# Reading a Nanobody Interface One Substitution at a Time

Target, an HMA domain-containing protein from Cytophagales (possibly one domain of it): MHIGTHALDILVFKTSVHSPSDVVRLEDLLETDDRILRWNVDLEDVDKVLRIVSNTLTAPDVIRLLGAKGFTCEELPD

Starting binder, a nanobody, with residues numbered sequentially along the chain: EVQLVESGGGLVQAGGSLRLSCVASGIDIRIEVIAWYRQPPGNERDWVATIAKSVIKYADSVKGRFTVSRDNAKNTLYLQMNSLEPEDTATYYCWDIFDQIWGQGTLVTVSS

The predicted pose of the binder on its target:
């Protein structure tokens, strides 16, 4: 679906998140950060896609945040 | 099952006001990222506004005239449209970005 310009970008990443325990760790990380307005992870996707909505975080910020907790995280182009 | 149902559309004269509703079920509008879009006759859907938690963003064309609000008890999102212009004529949709669910739309016609 092609939609015009959005005011809030969805940041999209390929991640190493795999197990339910990884999701719990990810939840603890993301739910305590006020800069994250909404997120989900799609475990059905082979890339374990993480989507994040923020008005202040950049993709490198997210990569650094996840990397600090031992997750690999690579931005996916839209 | 996630559903979004828009209502409140109709015919209004230029300069008038109208409030649209987007009633949600199967999701919690307090935490979801919901956008209003509109599709003018014969054109593509255009972004109008997005709400995510306490952050609300508006397209430049509607800033100062349109306001988004929530009624959490009714799980309902509103679009208050003031100072309507003929260019605002469109079918208005709400869209749940993460679940990728569109409502069926409500038609707004602004006459001169």
């Amino acid at each position: 679906m092609h939609i015009g310009t959005h005011a809030l970008d969805i940041l999209v990443f390929k991640t190493s998140v795999h197990s339910p325990s990884d999701v719990v760790r990810l939840e603890d990380l993301l739910e305590t950060d006020d800069r994250i307005l909404r997120w989900n992870v799609d475990l059905e996707d082979v890339d374990k896609v993480l989507r994040i909505v923020s008005n202040t975080l950049t993709a490198p910020d997210v990569i650094r945040l996840l990397g600090a907790k031992g997750f690999t995280c690579e931005e996916l182009p839209d | 099952e996630v559903q979004l149902v828009e209502s409140g559309g109709g015919l209004v004269q230029a300069g008038g006001s109208l409030r649209l509703s987007c009633v949600a079920s199967g999701i919690d509008i307090r935490i979801e990222v919901i956008a209003w879009y509109r599709q003018p006759p014969g054109n593509e859907r255009d972004w109008v506004a997005t709400i995510a938690k306490s952050v609300i963003k508006y397209a430049d064309s509607v800033k100062g005239r349109f306001t988004v609000s929530r009624d959490n008890a009714k799980n309902t999102l509103y679009l208050q449209m003031n100072s309507l212009e003929p260019e605002d004529t469109a079918t208005y949709y709400c869209w749940d970005i993460f679940d990728q669910i569109w409502g069926q739309g409500t038609l707004v016609t602004v006459s001169s």

The structures are modelled, and whether each change helps or hurts binding is a computed prediction that no measurement has confirmed.

## CDR1 and CDR3 around the target's R38

Problem 1: R30 lies in CDR1 and has no steady contact with the target. The mutant carries R30S, which replaces a long, positively charged side chain with a small polar one. Does the calculation care?

Solution: Hardly. The substitution is neither favored nor disfavored, and the working design keeps R30. S30 has no steady target contact either, which probably explains the indifference.

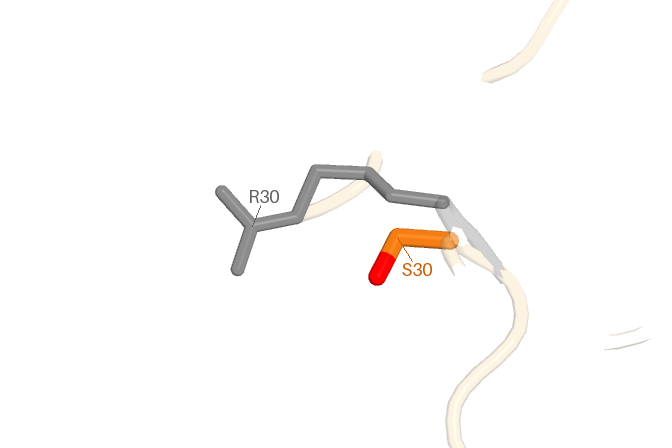
Close-up of R30S, with the old side chain in gray and the new one in orange; no target residue (blue) is close enough to be drawn. The close-ups each come from a single predicted structure, whose polar contacts are dashed; the text goes by what most predictions agree on, which may be fewer bonds.

Problem 2: V33 in CDR1 packs against the target's R38 and V53. F98 in CDR3 reaches further, touching the target's R38, W39, N40, R51 and V53. The mutant combines V33I and F98L. How does it compare?

Solution: This pair is disfavored by the calculation, so the working design is unchanged. The model gives no reliable placement for the mutant, so there are no new contacts to read. L98 lacks the aromatic ring of F98, a plausible cost, but V33I could share the blame.

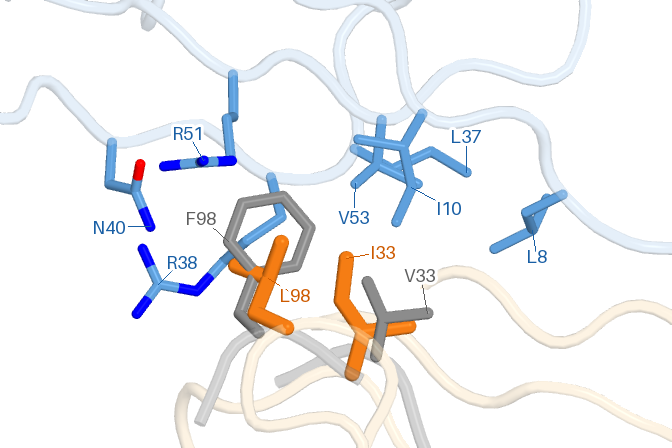
Close-up of F98L and V33I, with the target's R38, R51 and V53 among the residues drawn.

Problem 3: Four substitutions arrive together: I31L, K53T, I97V and F98Y. In the working design, the backbone of I31 (CDR1) hydrogen-bonds to the target's R38, K53 (CDR2) packs on L37, I97 (CDR3) packs on I10, and F98 covers its five-residue patch. What is the verdict?

Solution: The mutant is strongly disfavored, and the working design stays. Again no trustworthy pose emerges. T53 and V97 are both smaller than the residues they replace, so lost packing is a reasonable guess, though the four changes cannot be separated.

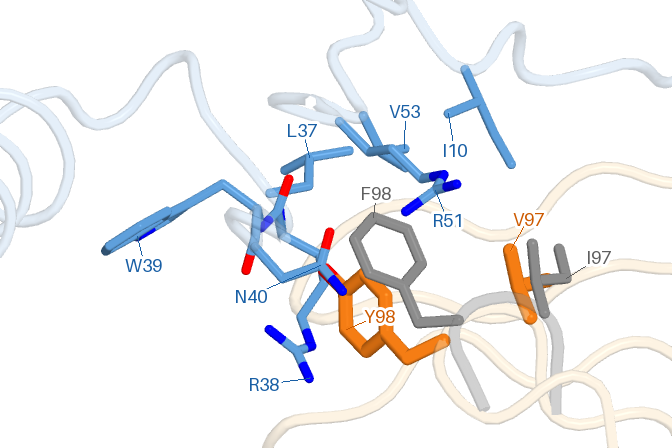
Close-up of F98Y and I97V, laid onto the earlier design's pose, with the target's I10, R38 and V53 among the residues drawn.

Problem 4: Now F98Y stands alone. F98 still packs on the target's R38, W39, N40, R51 and V53, and the substitution adds a single hydroxyl to its ring. Is that tolerated?

Solution: The calculation disfavors it, and F98 remains. The mutant's pose is too uncertain to list contacts. Because only one group changes, the added polarity is the likely problem.

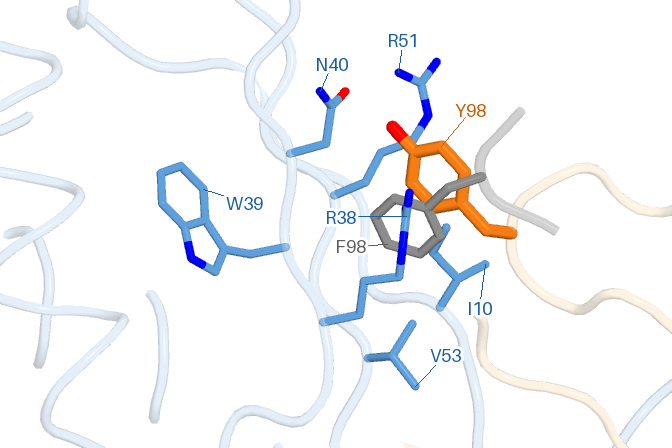
Close-up of F98Y, with the target's R38, W39, N40, R51 and V53 among the residues drawn.

Problem 5: I31A and A52G trim two side chains. I31 holds the target's R38 through a backbone hydrogen bond, while A52 in CDR2 packs on the target's L37. What follows from making both smaller?

Solution: A strongly disfavored mutant, which leaves the working design as it was. The model cannot place it with confidence. Both substitutions remove apolar surface, and G52 may also loosen the loop; which matters more is unknown.

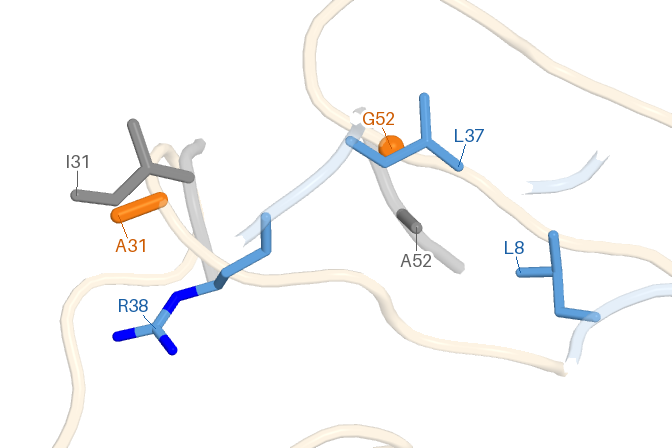
Close-up of I31A and A52G, with the target's L8, L37 and R38 drawn.

## CDR3 and CDR2 beside the target's L8

Problem 6: Two CDR3 positions change, I97Q and Q100D. I97 packs on the target's I10, and Q100 has no steady target contact. Does a polar side chain suit position 97?

Solution: The pair is favored by the calculation and becomes the working design. Q97 still packs on I10, and its side chain now hydrogen-bonds to the backbone of L8. The backbone of F98 gains a hydrogen bond to R51, while that of I31 loses its bond to R38. Q97's mix of reach and polarity probably helps; D100 touches nothing steadily, but it was not tested apart.

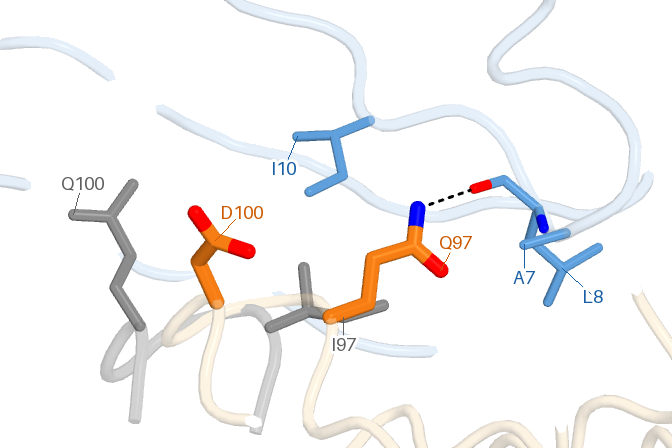
Close-up of I97Q and Q100D, with the target's A7, L8 and I10 drawn.

Problem 7: T50 in CDR2 packs on the target's L8. T50M offers a longer, more apolar side chain against the same leucine. Is more reach better?

Solution: Not here: the substitution is disfavored, and T50 stays. M50 still packs on L8, but W47 in the framework loses A7 and K57 in CDR2 loses L8. The longer side chain may crowd its neighbors.

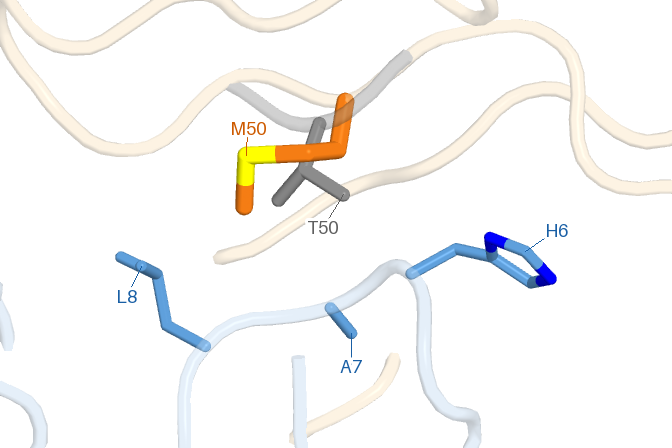
Close-up of T50M, with the target's H6, A7 and L8 drawn.

Problem 8: F98 now packs on the target's I10, R38, W39, N40, R51 and V53, with its backbone bonded to R51. F98W enlarges the ring system. How does the calculation rank it?

Solution: The substitution is favored, and W98 enters the working design. It keeps every contact F98 made, including the backbone hydrogen bond, while Q97 stops packing on I10. The contact list does not explain the gain; a larger aromatic surface is one possible reason.

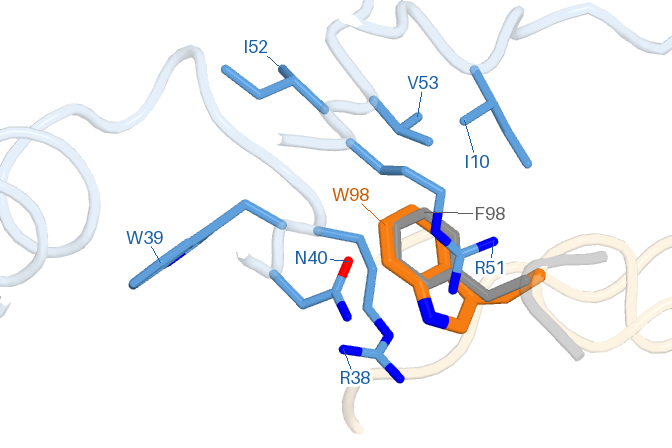
Close-up of F98W, with the target's I10, R38, W39, N40, R51 and V53 among the residues drawn.

Problem 9: T50F, K53W, Q97M and W98D are made together. T50 packs on the target's L8. K53 packs on L37 and its side chain hydrogen-bonds to the backbone of I36. Q97 packs on H6 and bonds to the backbone of L8, and W98 fills its broad patch. What happens?

Solution: The calculation strongly disfavors this mutant, so none of it is carried forward. No pose can be relied on. D98 swaps a large aromatic for a small charged group, a likely loss, though the other three changes may contribute.

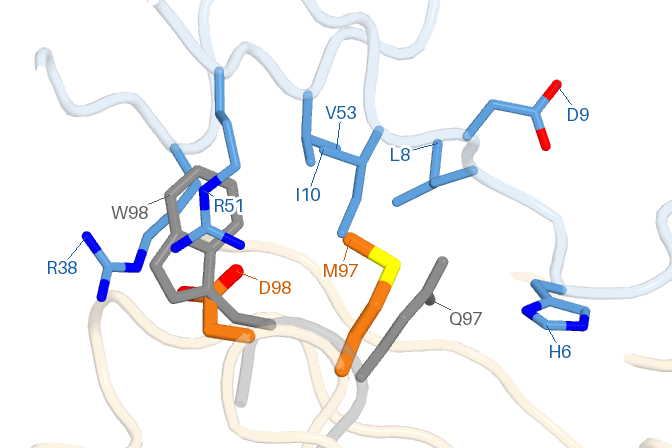
Close-up of W98D and Q97M, laid onto the earlier design's pose, with the target's L8, R38, R51 and V53 among the residues drawn.

Problem 10: This mutant joins E32W, V33I, K53L and K57F. E32 in CDR1 forms a salt bridge with the target's R38, V33 packs on R38 and V53, K53 holds L37 and the backbone of I36, and K57 packs on A7. Can greasier side chains take over?

Solution: The combination is strongly disfavored, and the working design keeps all four residues. The modelled position is again unreliable. W32 cannot supply the negative charge that pairs with R38, which may be part of the cost.

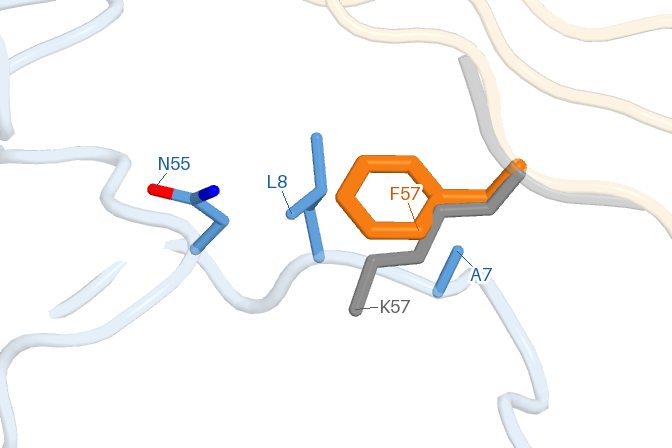
Close-up of K57F, laid onto the earlier design's pose, with the target's A7, L8 and N55 drawn.

## The far side of CDR2

Problem 11: S54 in CDR2 has no steady target contact. S54K gives it length and a positive charge. Does that find anything to hold?

Solution: The mutant ranks level with the working design, neither favored nor disfavored, and S54 is kept. K54 makes no steady contact, while K57 loses A7 and W95 in CDR3 loses H6. Without a partner, the new charge probably has little to offer.

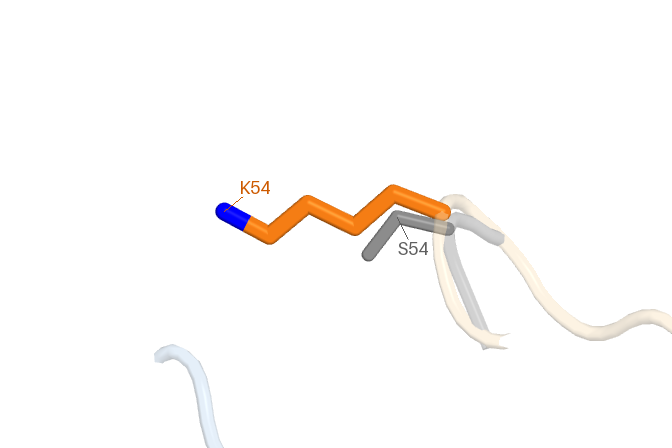
Close-up of S54K, with no target residue close enough to be drawn.

Problem 12: S54K returns alongside V33P, V55L and D99Y. V33 packs on the target's R38 and V53, and V55 in CDR2 packs on L37 and N55. Neither S54 nor D99, in CDR3, has a steady contact. Does the company change the result?

Solution: Yes, this mutant is favored and becomes the working design. The pose shifts, and K54 now packs on and forms a salt bridge with D34. P33 keeps only R38, L55 keeps L37 and N55, and Y99 just grazes R38. I31 packs on R38, K53's side chain bonds to the backbone of D33, and W95 moves from H6 to A7, while W47 and K57 lose A7. The new charge pair is a likely contributor, but the four shares cannot be divided.

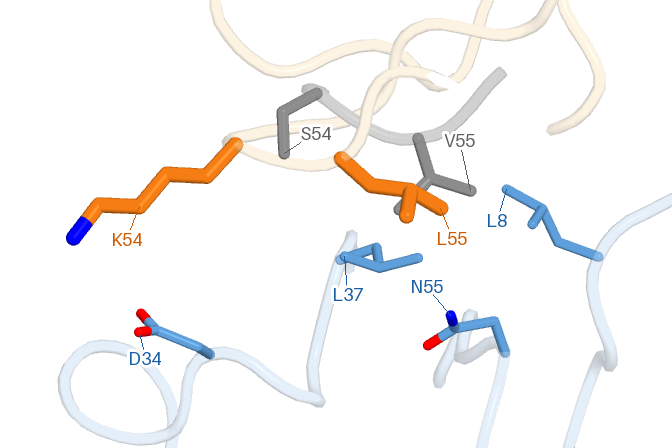
Close-up of V55L and S54K, with the target's L8, D34, L37 and N55 drawn.

## CDR3 and its neighbors

Problem 13: W98 packs on the target's R38, W39, N40, R51 and V53, with its backbone bonded to R51. What does W98Y do in the shifted pose?

Solution: It is strongly disfavored, and W98 stays. Y98 keeps R38, R51 and V53 but loses W39, N40 and the backbone bond. New contacts from R45 to M1, Y99 to R38 and W102 to I3 do not make up for this in the calculation. The smaller, more polar ring probably fills the site less well.

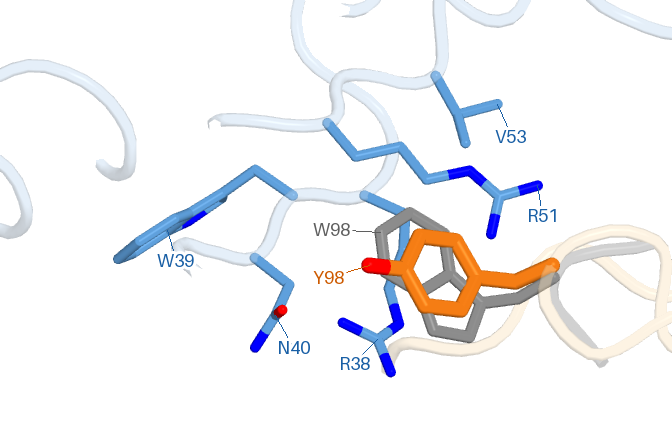
Close-up of W98Y, with the target's R38, W39, N40, R51 and V53 drawn.

Problem 14: A52I, L55Q, W98F and Y99K come together. A52 packs on the target's L37, L55 on L37 and N55, and W98 on its usual patch; Y99 only grazes R38. Where does this leave the design?

Solution: The mutant is strongly disfavored and set aside. F98 keeps W98's contacts and adds I10, I52 packs on L8 and L37, and P33 gains L8. Q55 trades packing for a hydrogen bond to N55. K53 loses its bonds to the backbones of D33 and I36, and K54 loses D34. K99 brings a like charge close to R38, a plausible penalty, though not an isolated one.

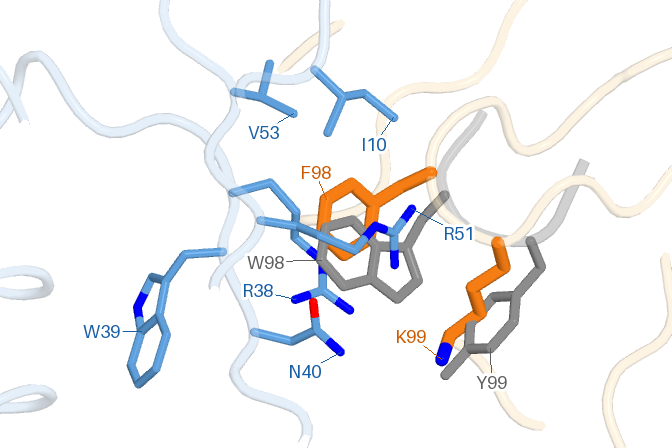
Close-up of W98F and Y99K, with the target's I10, R38, W39, R51 and V53 among the residues drawn.

Problem 15: Q97 packs on the target's A7 and L8, and its side chain bonds to the backbone of L8. Q97Y is the only substitution. Can an aromatic ring replace the amide?

Solution: The calculation strongly disfavors it, so Q97 remains. Y97 packs on L8 alone. Elsewhere, I31 loses R38, K53 loses the backbone of D33, and K54 loses its salt bridge with D34. The bulkier ring may disturb the fit.

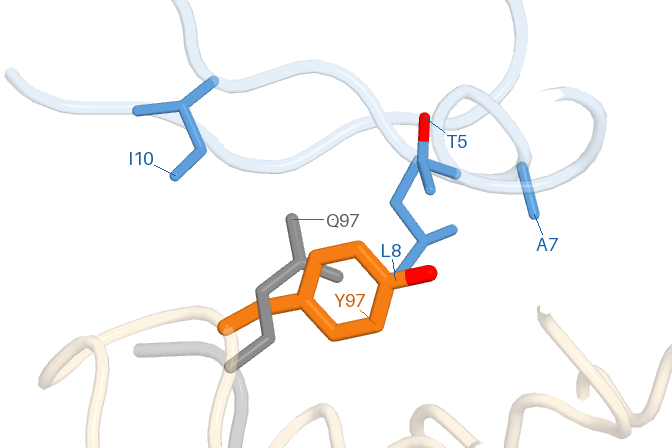
Close-up of Q97Y, with the target's T5, A7, L8 and I10 drawn.

Problem 16: I31Y and L55F both introduce aromatic rings. I31 packs on the target's R38, and L55 packs on L37 and N55. Do the rings pay off?

Solution: The pair is disfavored, and the working design holds. F55 adds L8 to its contacts, Y31 gains a backbone hydrogen bond to R38, Y99 bonds to R38, and W102 packs on I3. Yet K54 loses its salt bridge with D34, which may outweigh those gains.

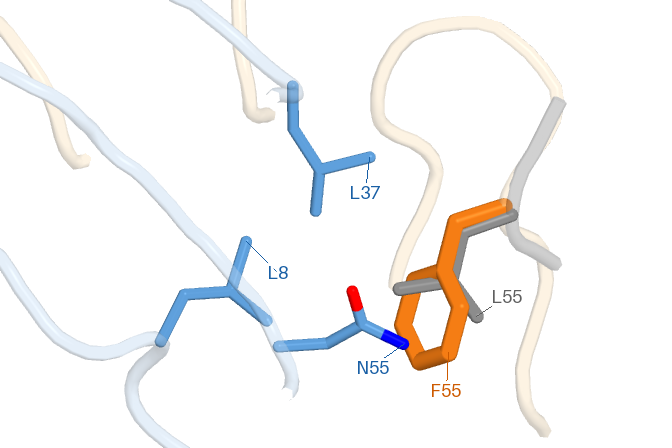
Close-up of L55F, with the target's L8, L37 and N55 drawn.

## What this target wants from a binder

The overall best is the design formed by V33P, S54K, V55L and D99Y on top of I97Q, Q100D and F98W. The calculation strongly favors it over the start, with moderate confidence in its interface.

Final design: EVQLVESGGGLVQAGGSLRLSCVASGIDIRIEPIAWYRQPPGNERDWVATIAKKLIKYADSVKGRFTVSRDNAKNTLYLQMNSLEPEDTATYYCWDQWYDIWGQGTLVTVSS

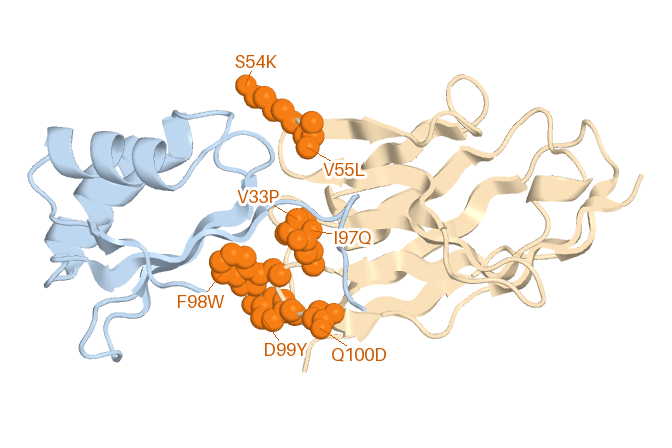
The whole final complex, target in pale blue and binder in pale orange, with the side chains that differ from the start shown as orange spheres.

The predictions most clearly favor a large aromatic at position 98, facing the target's R38, W39, N40, R51 and V53. W ranks above F there, and Y is disfavored in both settings where it is tested alone. Position 97 favors Q, which can pack and also bond to the backbone of L8; Y is disfavored there.

In CDR2, T50 suits L8 better than M does. K54 seems useful only when the pose lets it reach D34, since alone it changes nothing. L55 sits in the best design, but its own share is unknown. Keeping E32 opposite R38, K53 near L37 and the nearby backbone, and small A52 against L37 is sensible, though these positions were altered only in combinations.

What to avoid, on the same evidence, is polarity or charge in place of the ring at 98, and extra bulk at 50 or 97. Positive charge near R38 also looks risky, though that rests on one combined mutant.